A nanobody against a DUF3291 domain-containing protein from Nannocystis

The target, a Nannocystis DUF3291 domain-containing protein: MPTRAIFSILSLLVACGSQDSDSTTTNAEEPSVAELAACDEHDLEVIPFMGPAFDDNGALLAPLPVPHIVATTAGWHTPENRDAVVSHNTPPMMDVFTHDGLLGASFAYSEACGSGRTVTLWRDEAARKKFVFGEVHSAAIRNGLKYTSGWETTHWTESTATEPPSWDAVKVRLATVRRE

The starting nanobody, numbered sequentially like the target: QVQLQESGGGLVQPGGSLRLSCAASGLTLSDYGMGWFRQAPGKEREFVAMINDEIGLIDYADSVKGRFTISRDNGKNTVYLQMDSLKPEDTAVYYCAATSSSVSGGRKESVFKSWGQGTQVTVSS

Folding the sequences together gives this model.
Amino acid sequence: MPTRAIFSILSLLVACGSQDSDSTTTNAEEPSVAELAACDEHDLEVIPFMGPAFDDNGALLAPLPVPHIVATTAGWHTPENRDAVVSHNTPPMMDVFTHDGLLGASFAYSEACGSGRTVTLWRDEAARKKFVFGEVHSAAIRNGLKYTSGWETTHWTESTATEPPSWDAVKVRLATVRRE
Amino acid sequence: QVQLQESGGGLVQPGGSLRLSCAASGLTLSDYGMGWFRQAPGKEREFVAMINDEIGLIDYADSVKGRFTISRDNGKNTVYLQMDSLKPEDTAVYYCAATSSSVSGGRKESVFKSWGQGTQVTVSS
Repeated sequence: MPTRAIFSILSLLVACGSQDSDSTTTNAEEPSVAELAACDEHDLEVIPFMGPAFDDNGALLAPLPVPHIVATTAGWHTPENRDAVVSHNTPPMMDVFTHDGLLGASFAYSEACGSGRTVTLWRDEAARKKFVFGEVHSAAIRNGLKYTSGWETTHWTESTATEPPSWDAVKVRLATVRRE
Repeated sequence: QVQLQESGGGLVQPGGSLRLSCAASGLTLSDYGMGWFRQAPGKEREFVAMINDEIGLIDYADSVKGRFTISRDNGKNTVYLQMDSLKPEDTAVYYCAATSSSVSGGRKESVFKSWGQGTQVTVSS
């Protein structure tokens, strides 16, 4: 497991979780996912891609195989629930790098919106499903999803691009799926 | 047209078991979040369990954790609810439900757009 990735992820999440901030709306039963997604993530902090396809700076080592699978998730939380969300998300963020078939992963966080985002790249759908249905990810969902204000996700088969999507592209993709 | 049909309800003694089935048509299970709700006499319908393949979600109401198991068989396009260690307070009409898509979720009835007709489960001594 890459030590730098673990440290970087924990540093971002711990810094946000240690703040006694009163900057958000009320708890999860008030805003819709569409309302949560409308928040301007002007302060989005990105952890560059890590994983077998990437170097230590997040640059791609060689063109990605085609086809490959892209998956992306966004989740929102209130300041009250920040520590619980961080606690439950940390194990699967560490575990994903142990999975055969992962090509890379990137994470992002906005303190202003209380949002966390993932992009994961997989050799195939079977590899993605093994992670998603694995015990570490499943336990995080069972025990932690209730602390989120809402979430949205999608995945697709990338048949032509040999580079990872930009964060702008994944946000557009999620917004498109939401409007469906 | 999406259709959901529950089966497997019935009368059972406390401590017994039942397995509910929900056969789906007009949708492919892996594209949707699937759930079970129940409504006891004189009460509002409440969340029981949910499964959503997009995020690997398996979720349960606290009152049924450790006793109920949701599962599915994509080849049969069917969702199951295995109910063990049944109690009189589990007596209710059980409904299968599907979300409008797998892309977002929650436990609220409002995120479920398609509903079955329900199957009665009665737990009595």

Every structure here is computed, and so is every verdict on whether a change helps or harms binding; nothing is measured.

The first mutant has arginine in place of Leu57, glutamate in place of Ser104 and methionine in place of Gly105. Leu57, in CDR2, rests on the target's helical residues Ile141 and Leu145, while the other two, in CDR3, graze its Trp151. Predicted affinity is far lower, and no reliable binding pose emerges. A charge on the hydrophobic helix surface is a plausible cause, though any of the mutations could contribute.

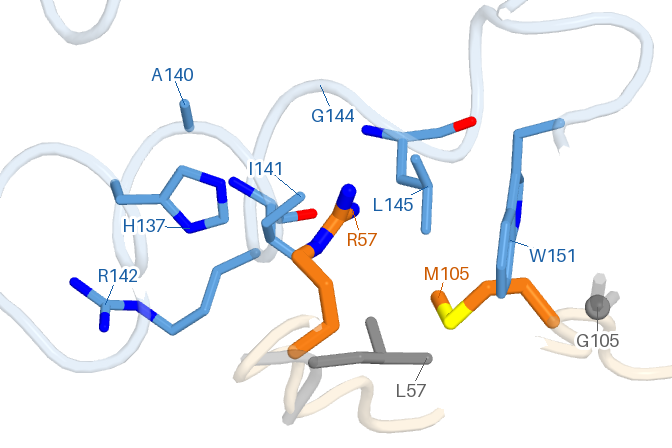
Arg57 and Met105 near the target's Ile141, Leu145 and Trp151, with old side chains gray, new ones orange and target residues blue. Throughout, dashed lines are the polar contacts of just the one model drawn; the text counts only contacts that most of the models share.

Again from the starting design, valine goes in place of Ile55, which lies against the target's Trp151 and Thr153, and arginine in place of Gly105. The modelled interaction gets stronger, and this becomes the best design so far. In a shifted pose, Val55 keeps those contacts, and the backbones of binder residues 55 and 56 hydrogen-bond to the target's His137 and Ser138. Arg105 forms a salt bridge with the target's Glu30 and hydrogen bonds to the backbone of Pro31 and Ser149. The smaller valine may let CDR2 settle closer while arginine reaches an acidic loop, but their shares cannot be separated.

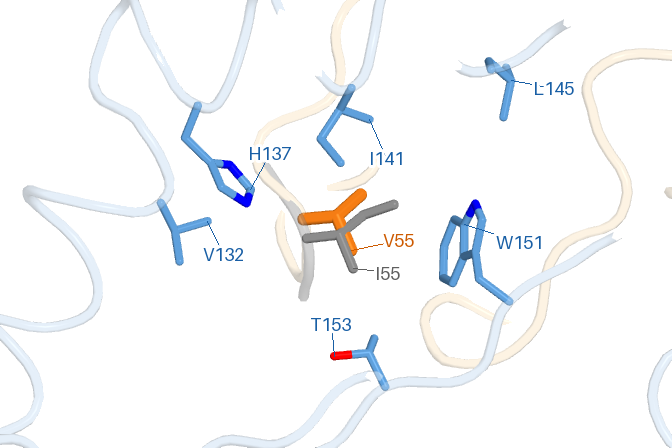
Valine in place of Ile55, with the target's His137, Trp151 and Thr153.

The next mutant puts isoleucine in place of both Val55 and Leu57, glycine in place of Arg105 and glutamine in place of Val111. This removes both residues just introduced; Leu57 now touches the target's Ile141 and Arg142, and Val111 has no lasting contact. The calculation disfavors the combination. The pose moves and Gln111 reaches the target's Val33 and Ser149, but the bonds to Glu30, His137 and Ser138 disappear, which probably outweighs the gain.

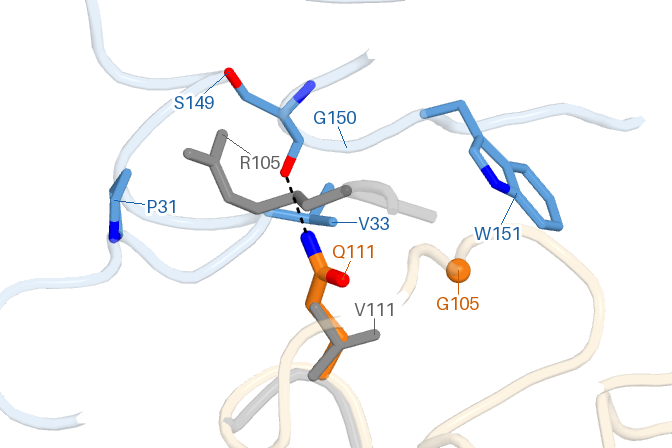
Gly105 and Gln111, with the target's Pro31, Val33 and Ser149.

In CDR3, alanine goes in place of Ser101, asparagine in place of Ser102 and isoleucine in place of Val103. Ser101 brushes the target's Trp151 and Thr153, Ser102 hydrogen-bonds to the Thr153 backbone, and Val103 lies against Val33 and Val177. Predicted affinity is higher, and all three are carried forward. Ala101 and Asn102 preserve the earlier contacts, while Ile103 also reaches the target's Arg178. Slightly fuller packing beside an intact backbone pairing may account for the gain.

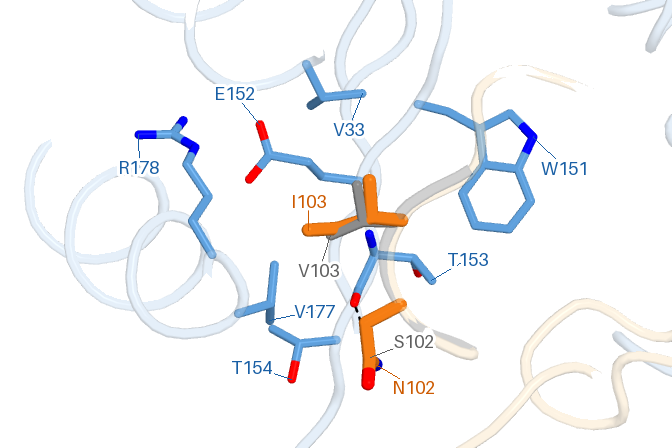
Asn102 and Ile103, with the target's Val33, Thr153, Val177 and Arg178.

Another mutant has asparagine in place of Glu54, tyrosine in place of Gly56 and lysine in place of Arg105. These binder residues bond to the target's His155, Ser138 and Glu30, respectively. The modelled interaction gets much weaker, with no dependable pose. Tyrosine may not fit where glycine approaches the helix, and lysine keeps arginine's charge but offers fewer ways to hydrogen-bond.

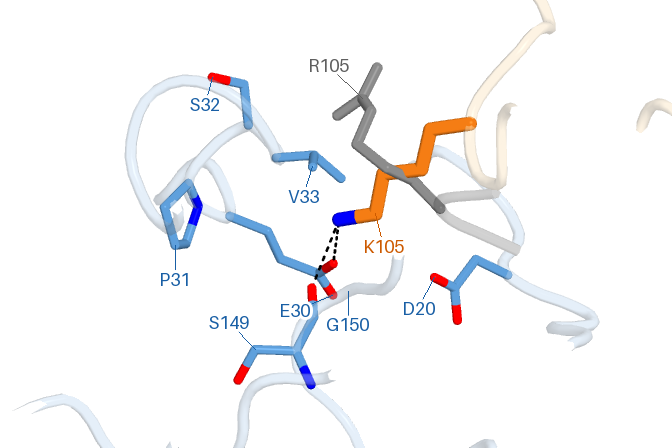
Lysine in place of Arg105, with the target's Glu30, Pro31 and Ser32.

The following mutations fall on binder residues with no lasting target contact: alanine in place of Gly33 and isoleucine in place of Met34 in CDR1, and isoleucine in place of Thr99 and proline in place of Glu109 in CDR3. The set is favored by the calculation and joins the best design so far. The new residues also stay off the target. Elsewhere, Val55 gains contact with the target's Ile141 and Asp59 with Leu145, while Ile103 trades Val177 and Arg178 for Glu152. The contacts do not clearly explain the improvement, although alanine and proline could stiffen the loops.

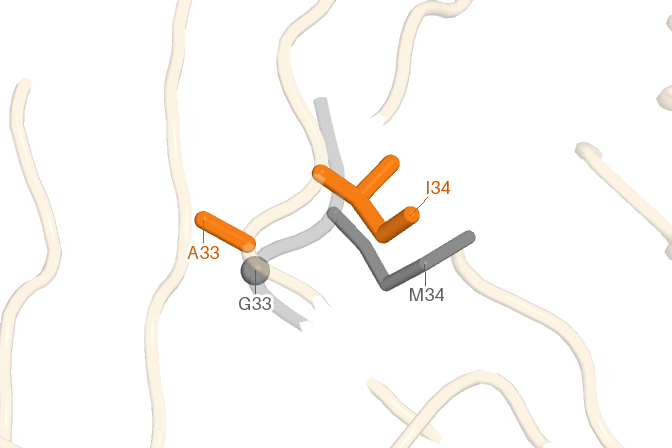
The binder's Ala33 and Ile34, with no target residue close enough to draw.

Next come serine in place of Gly56, phenylalanine in place of Leu57 and glycine in place of Val111. Gly56 bonds to the target's Ser138, Leu57 covers Ile141, Arg142 and Leu145, and Val111 remains outside the interface. Predicted affinity falls steeply, and the binder finds no convincing placement. Extra bulk at adjacent CDR2 positions may crowd the helix, or the new glycine may loosen CDR3.

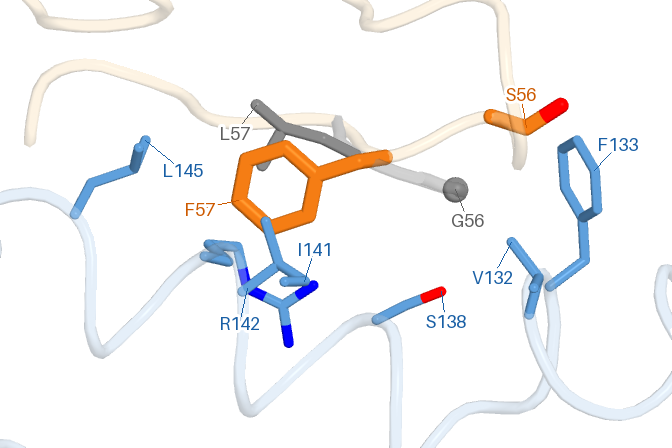
Ser56 and Phe57, with the target's Ser138, Ile141, Arg142 and Leu145.

A further mutant carries aspartate in place of Ile103 and leucine in place of Ser104. Ile103 sits against the target's Val33, Glu152 and Glu180, and Ser104 pairs backbone to backbone with Trp151. The calculation strongly disfavors it. The pose shifts, Asp103 has no stable partner, and Leu104 only skims Trp151, without the backbone bond. Aspartate is probably a poor match for a site made of a valine and two glutamates.

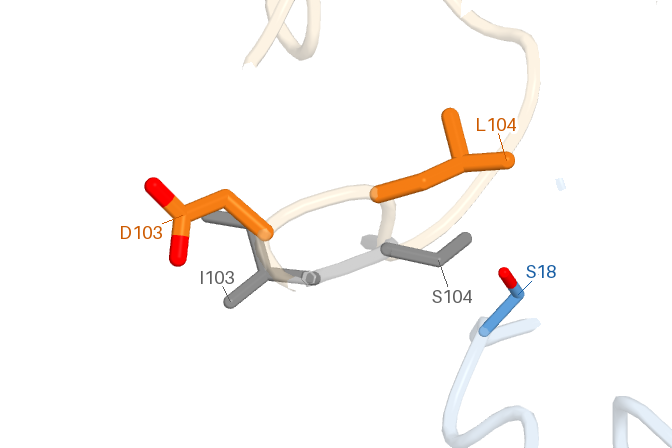
Asp103 and Leu104, with the target's Ser18.

Proline in place of Gly56 is combined with lysine in place of Arg105 and threonine in place of Ser110. Gly56 bonds to the target's Ser138 and Arg105 to the backbone of Glu30 and Pro31, whereas Ser110 has no regular partner. The modelled interaction is much weaker. The binder adopts a different pose, in which none of the new residues holds a contact. Proline has no backbone NH and restricts the chain's shape, so it may distort CDR2, though lysine is also a suspect.

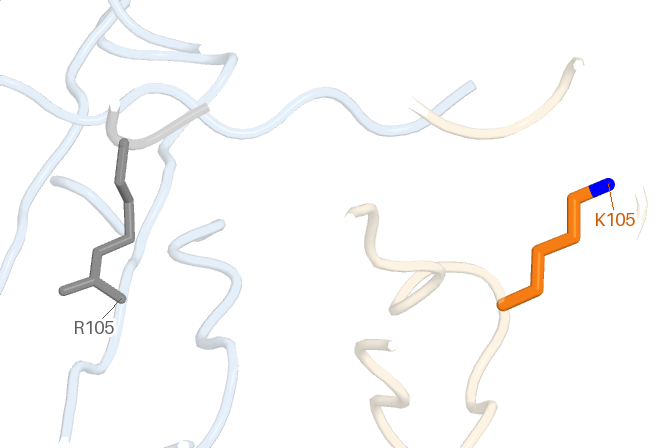
Lysine in place of Arg105, with no target residue close enough to draw.

The next mutant has glutamate in place of Asp31, valine in place of Leu57, methionine in place of Ser100 and threonine in place of Ile103. Asp31 lies clear of the target, and Ser100 just reaches its Arg179; Leu57 covers the helix and Ile103 the site by Val33. Predicted affinity is far lower. Glu31 and Met100 make no lasting contact, Val57 misses the target's Arg142, and Thr103 exchanges its packing for a hydrogen bond to the Trp151 backbone. The CDR2 bonds to His137 and Ser138 also go. Shortening both hydrophobic anchors probably costs more than the new bond returns.

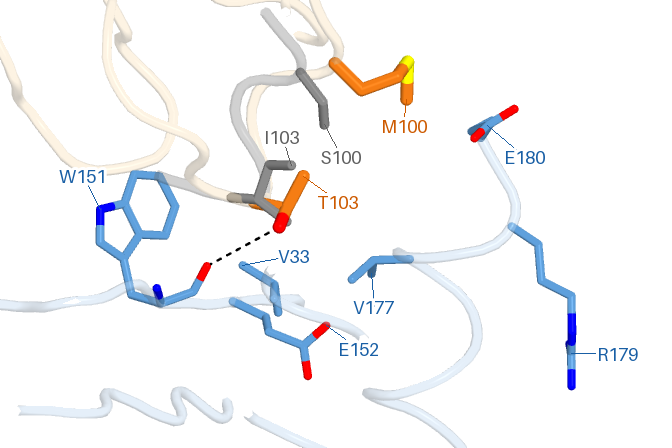
Thr103 and Met100, with the target's Val33, Trp151, Glu152 and Arg179.

Asparagine then goes in place of Val55, glutamate in place of Ser100 and glutamine in place of Arg105. Val55 nestles against the target's Ile141 and Trp151, Ser100 is at the rim, and Arg105 holds the Glu30 loop. The modelled interaction weakens greatly. In a shifted pose, Asn55 makes only glancing contacts, Glu100 has no steady one, and Gln105 lies on the target's Trp151 instead of the loop. A polar amide probably suits valine's hydrophobic niche poorly, and glutamine lacks arginine's reach and charge.

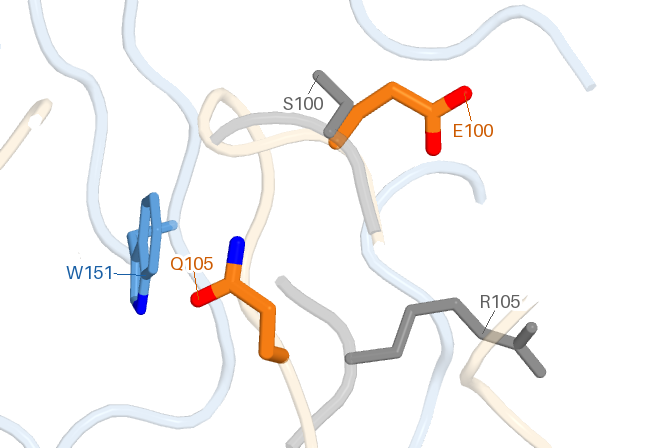
Gln105 and Glu100, with the target's Trp151.

Another combination is methionine in place of Glu54, leucine in place of Ser100 and isoleucine in place of Ser104, whose target partners are His155, Arg179 (lightly) and Trp151, respectively. It is strongly disfavored by the calculation. Met54 touches the target's Thr153, Leu100 touches Glu180, and Ile104 keeps the Trp151 backbone bond. However, the His155 bond is gone, the binder's Asp53 leaves Phe133, and Val55 leaves Ile141 and Trp151. The added hydrophobic bulk seems to come at the expense of the CDR2 fit.

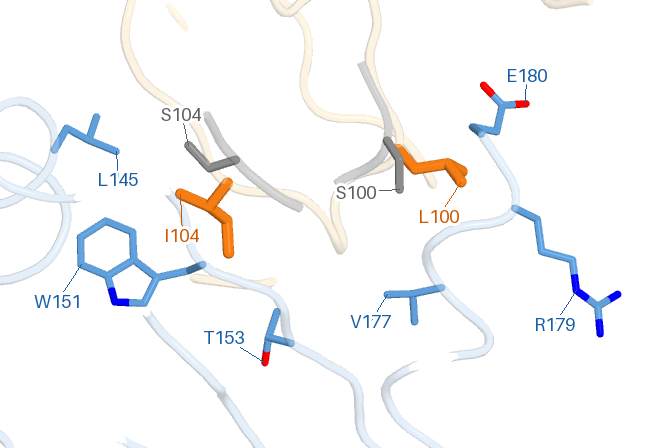
Ile104 and Leu100, with the target's Trp151, Thr153 and Glu180.

The following mutant has proline in place of Asp31, leucine in place of both Asn102 and Ile103, and serine in place of Lys108. Asp31 is off the interface, Asn102 bonds to the target's Thr153, Ile103 lies by Val33, and Lys108 forms a salt bridge with Glu30. Predicted affinity is lower. Leu102 keeps the backbone pairing but cannot make asparagine's side-chain bond, and Leu103 still packs on the target's Val33 and Glu152. Pro31 and Ser108 have no steady partners, and the pose shifts, breaking the bonds to His137 and Ser138. These polar losses probably explain the decline.

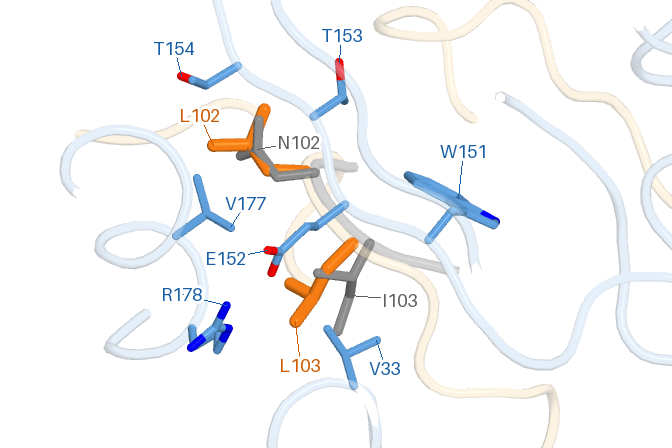
Leu102 and Leu103, with the target's Val33, Glu152, Thr153 and Val177.

Isoleucine in place of Glu54 comes with leucine in place of Gly56, glutamate in place of Asp59 and alanine in place of Ser104. The old residues contact the target's His155, Ser138, Arg142 with Leu145, and Trp151, in that order. The modelled interaction gets far weaker, and no trustworthy pose results. Isoleucine cannot replace glutamate's hydrogen bond, and leucine may crowd the helix.

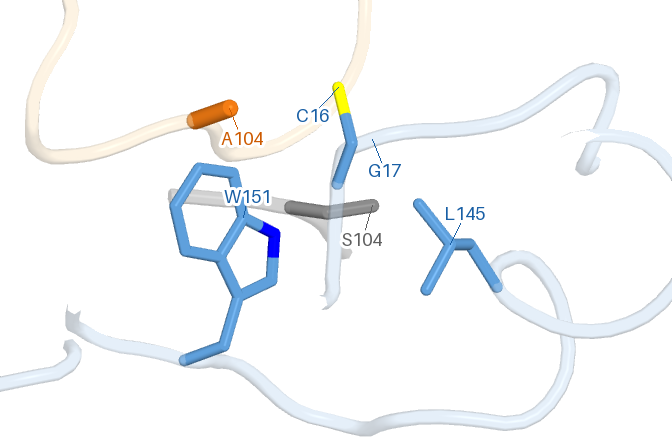
Alanine in place of Ser104, with the target's Leu145 and Trp151.

Aspartate in place of Gly56, the partner of the target's Ser138, is paired with leucine in place of Ile103, which lies against Val33, Glu152 and Glu180. Predicted affinity drops sharply, again without a reliable pose. Leu103 appeared earlier in a mutant that kept its local packing and lost less, so Asp56 is the likelier cause.

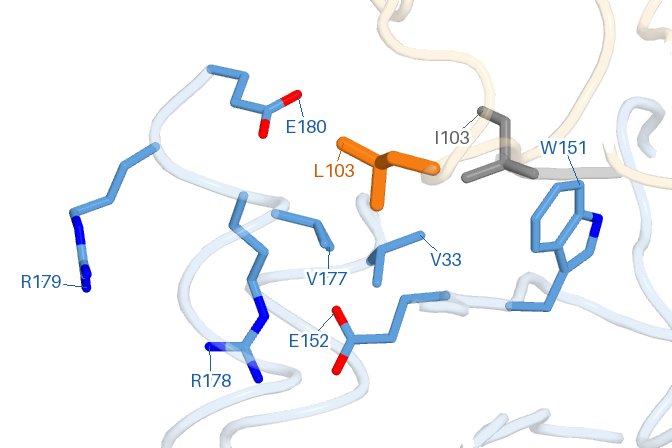
Leucine in place of Ile103, with the target's Val33, Glu152 and Glu180.

The best design overall is the sixth mutant, with Ala33, Ile34, Val55, Ile99, Ala101, Asn102, Ile103, Arg105 and Pro109. Its predicted affinity is far higher than that of the starting nanobody, although its modelled interface is only moderately certain.

Its sequence is: QVQLQESGGGLVQPGGSLRLSCAASGLTLSDYAIGWFRQAPGKEREFVAMINDEVGLIDYADSVKGRFTISRDNGKNTVYLQMDSLKPEDTAVYYCAAISANISRGRKPSVFKSWGQGTQVTVSS

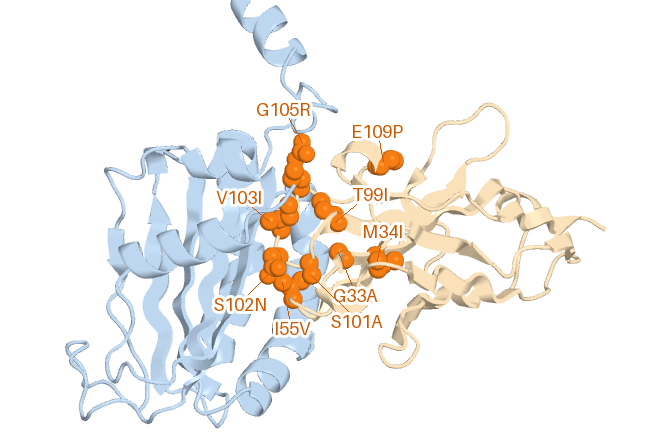
The final complex, with the target pale blue, the binder pale orange and side chains that differ from the start as orange spheres.

On this target, the predictions favor a compact CDR2 lying close to the helix from His137 to Leu145. That means valine at binder position 55 against Ile141 and Trp151, glycine at 56 and leucine at 57, with Glu54 bonded to the target's His155. In CDR3 they favor small or polar residues at 102 and 104 that pair with the backbone of the target's Thr153 and Trp151, and a branched hydrophobic residue, preferably isoleucine, at 103. Arg105 and Lys108 supply long, positive side chains for the loop around the target's Glu30.

The calculations argue against any side chain at binder position 56, polar or charged residues at 55, 57 or 103, bulk at 100 or 104, and giving up Glu54 or Arg105. Since every mutant combines several mutations, these preferences are inferred from patterns, and none rests on a single isolated change.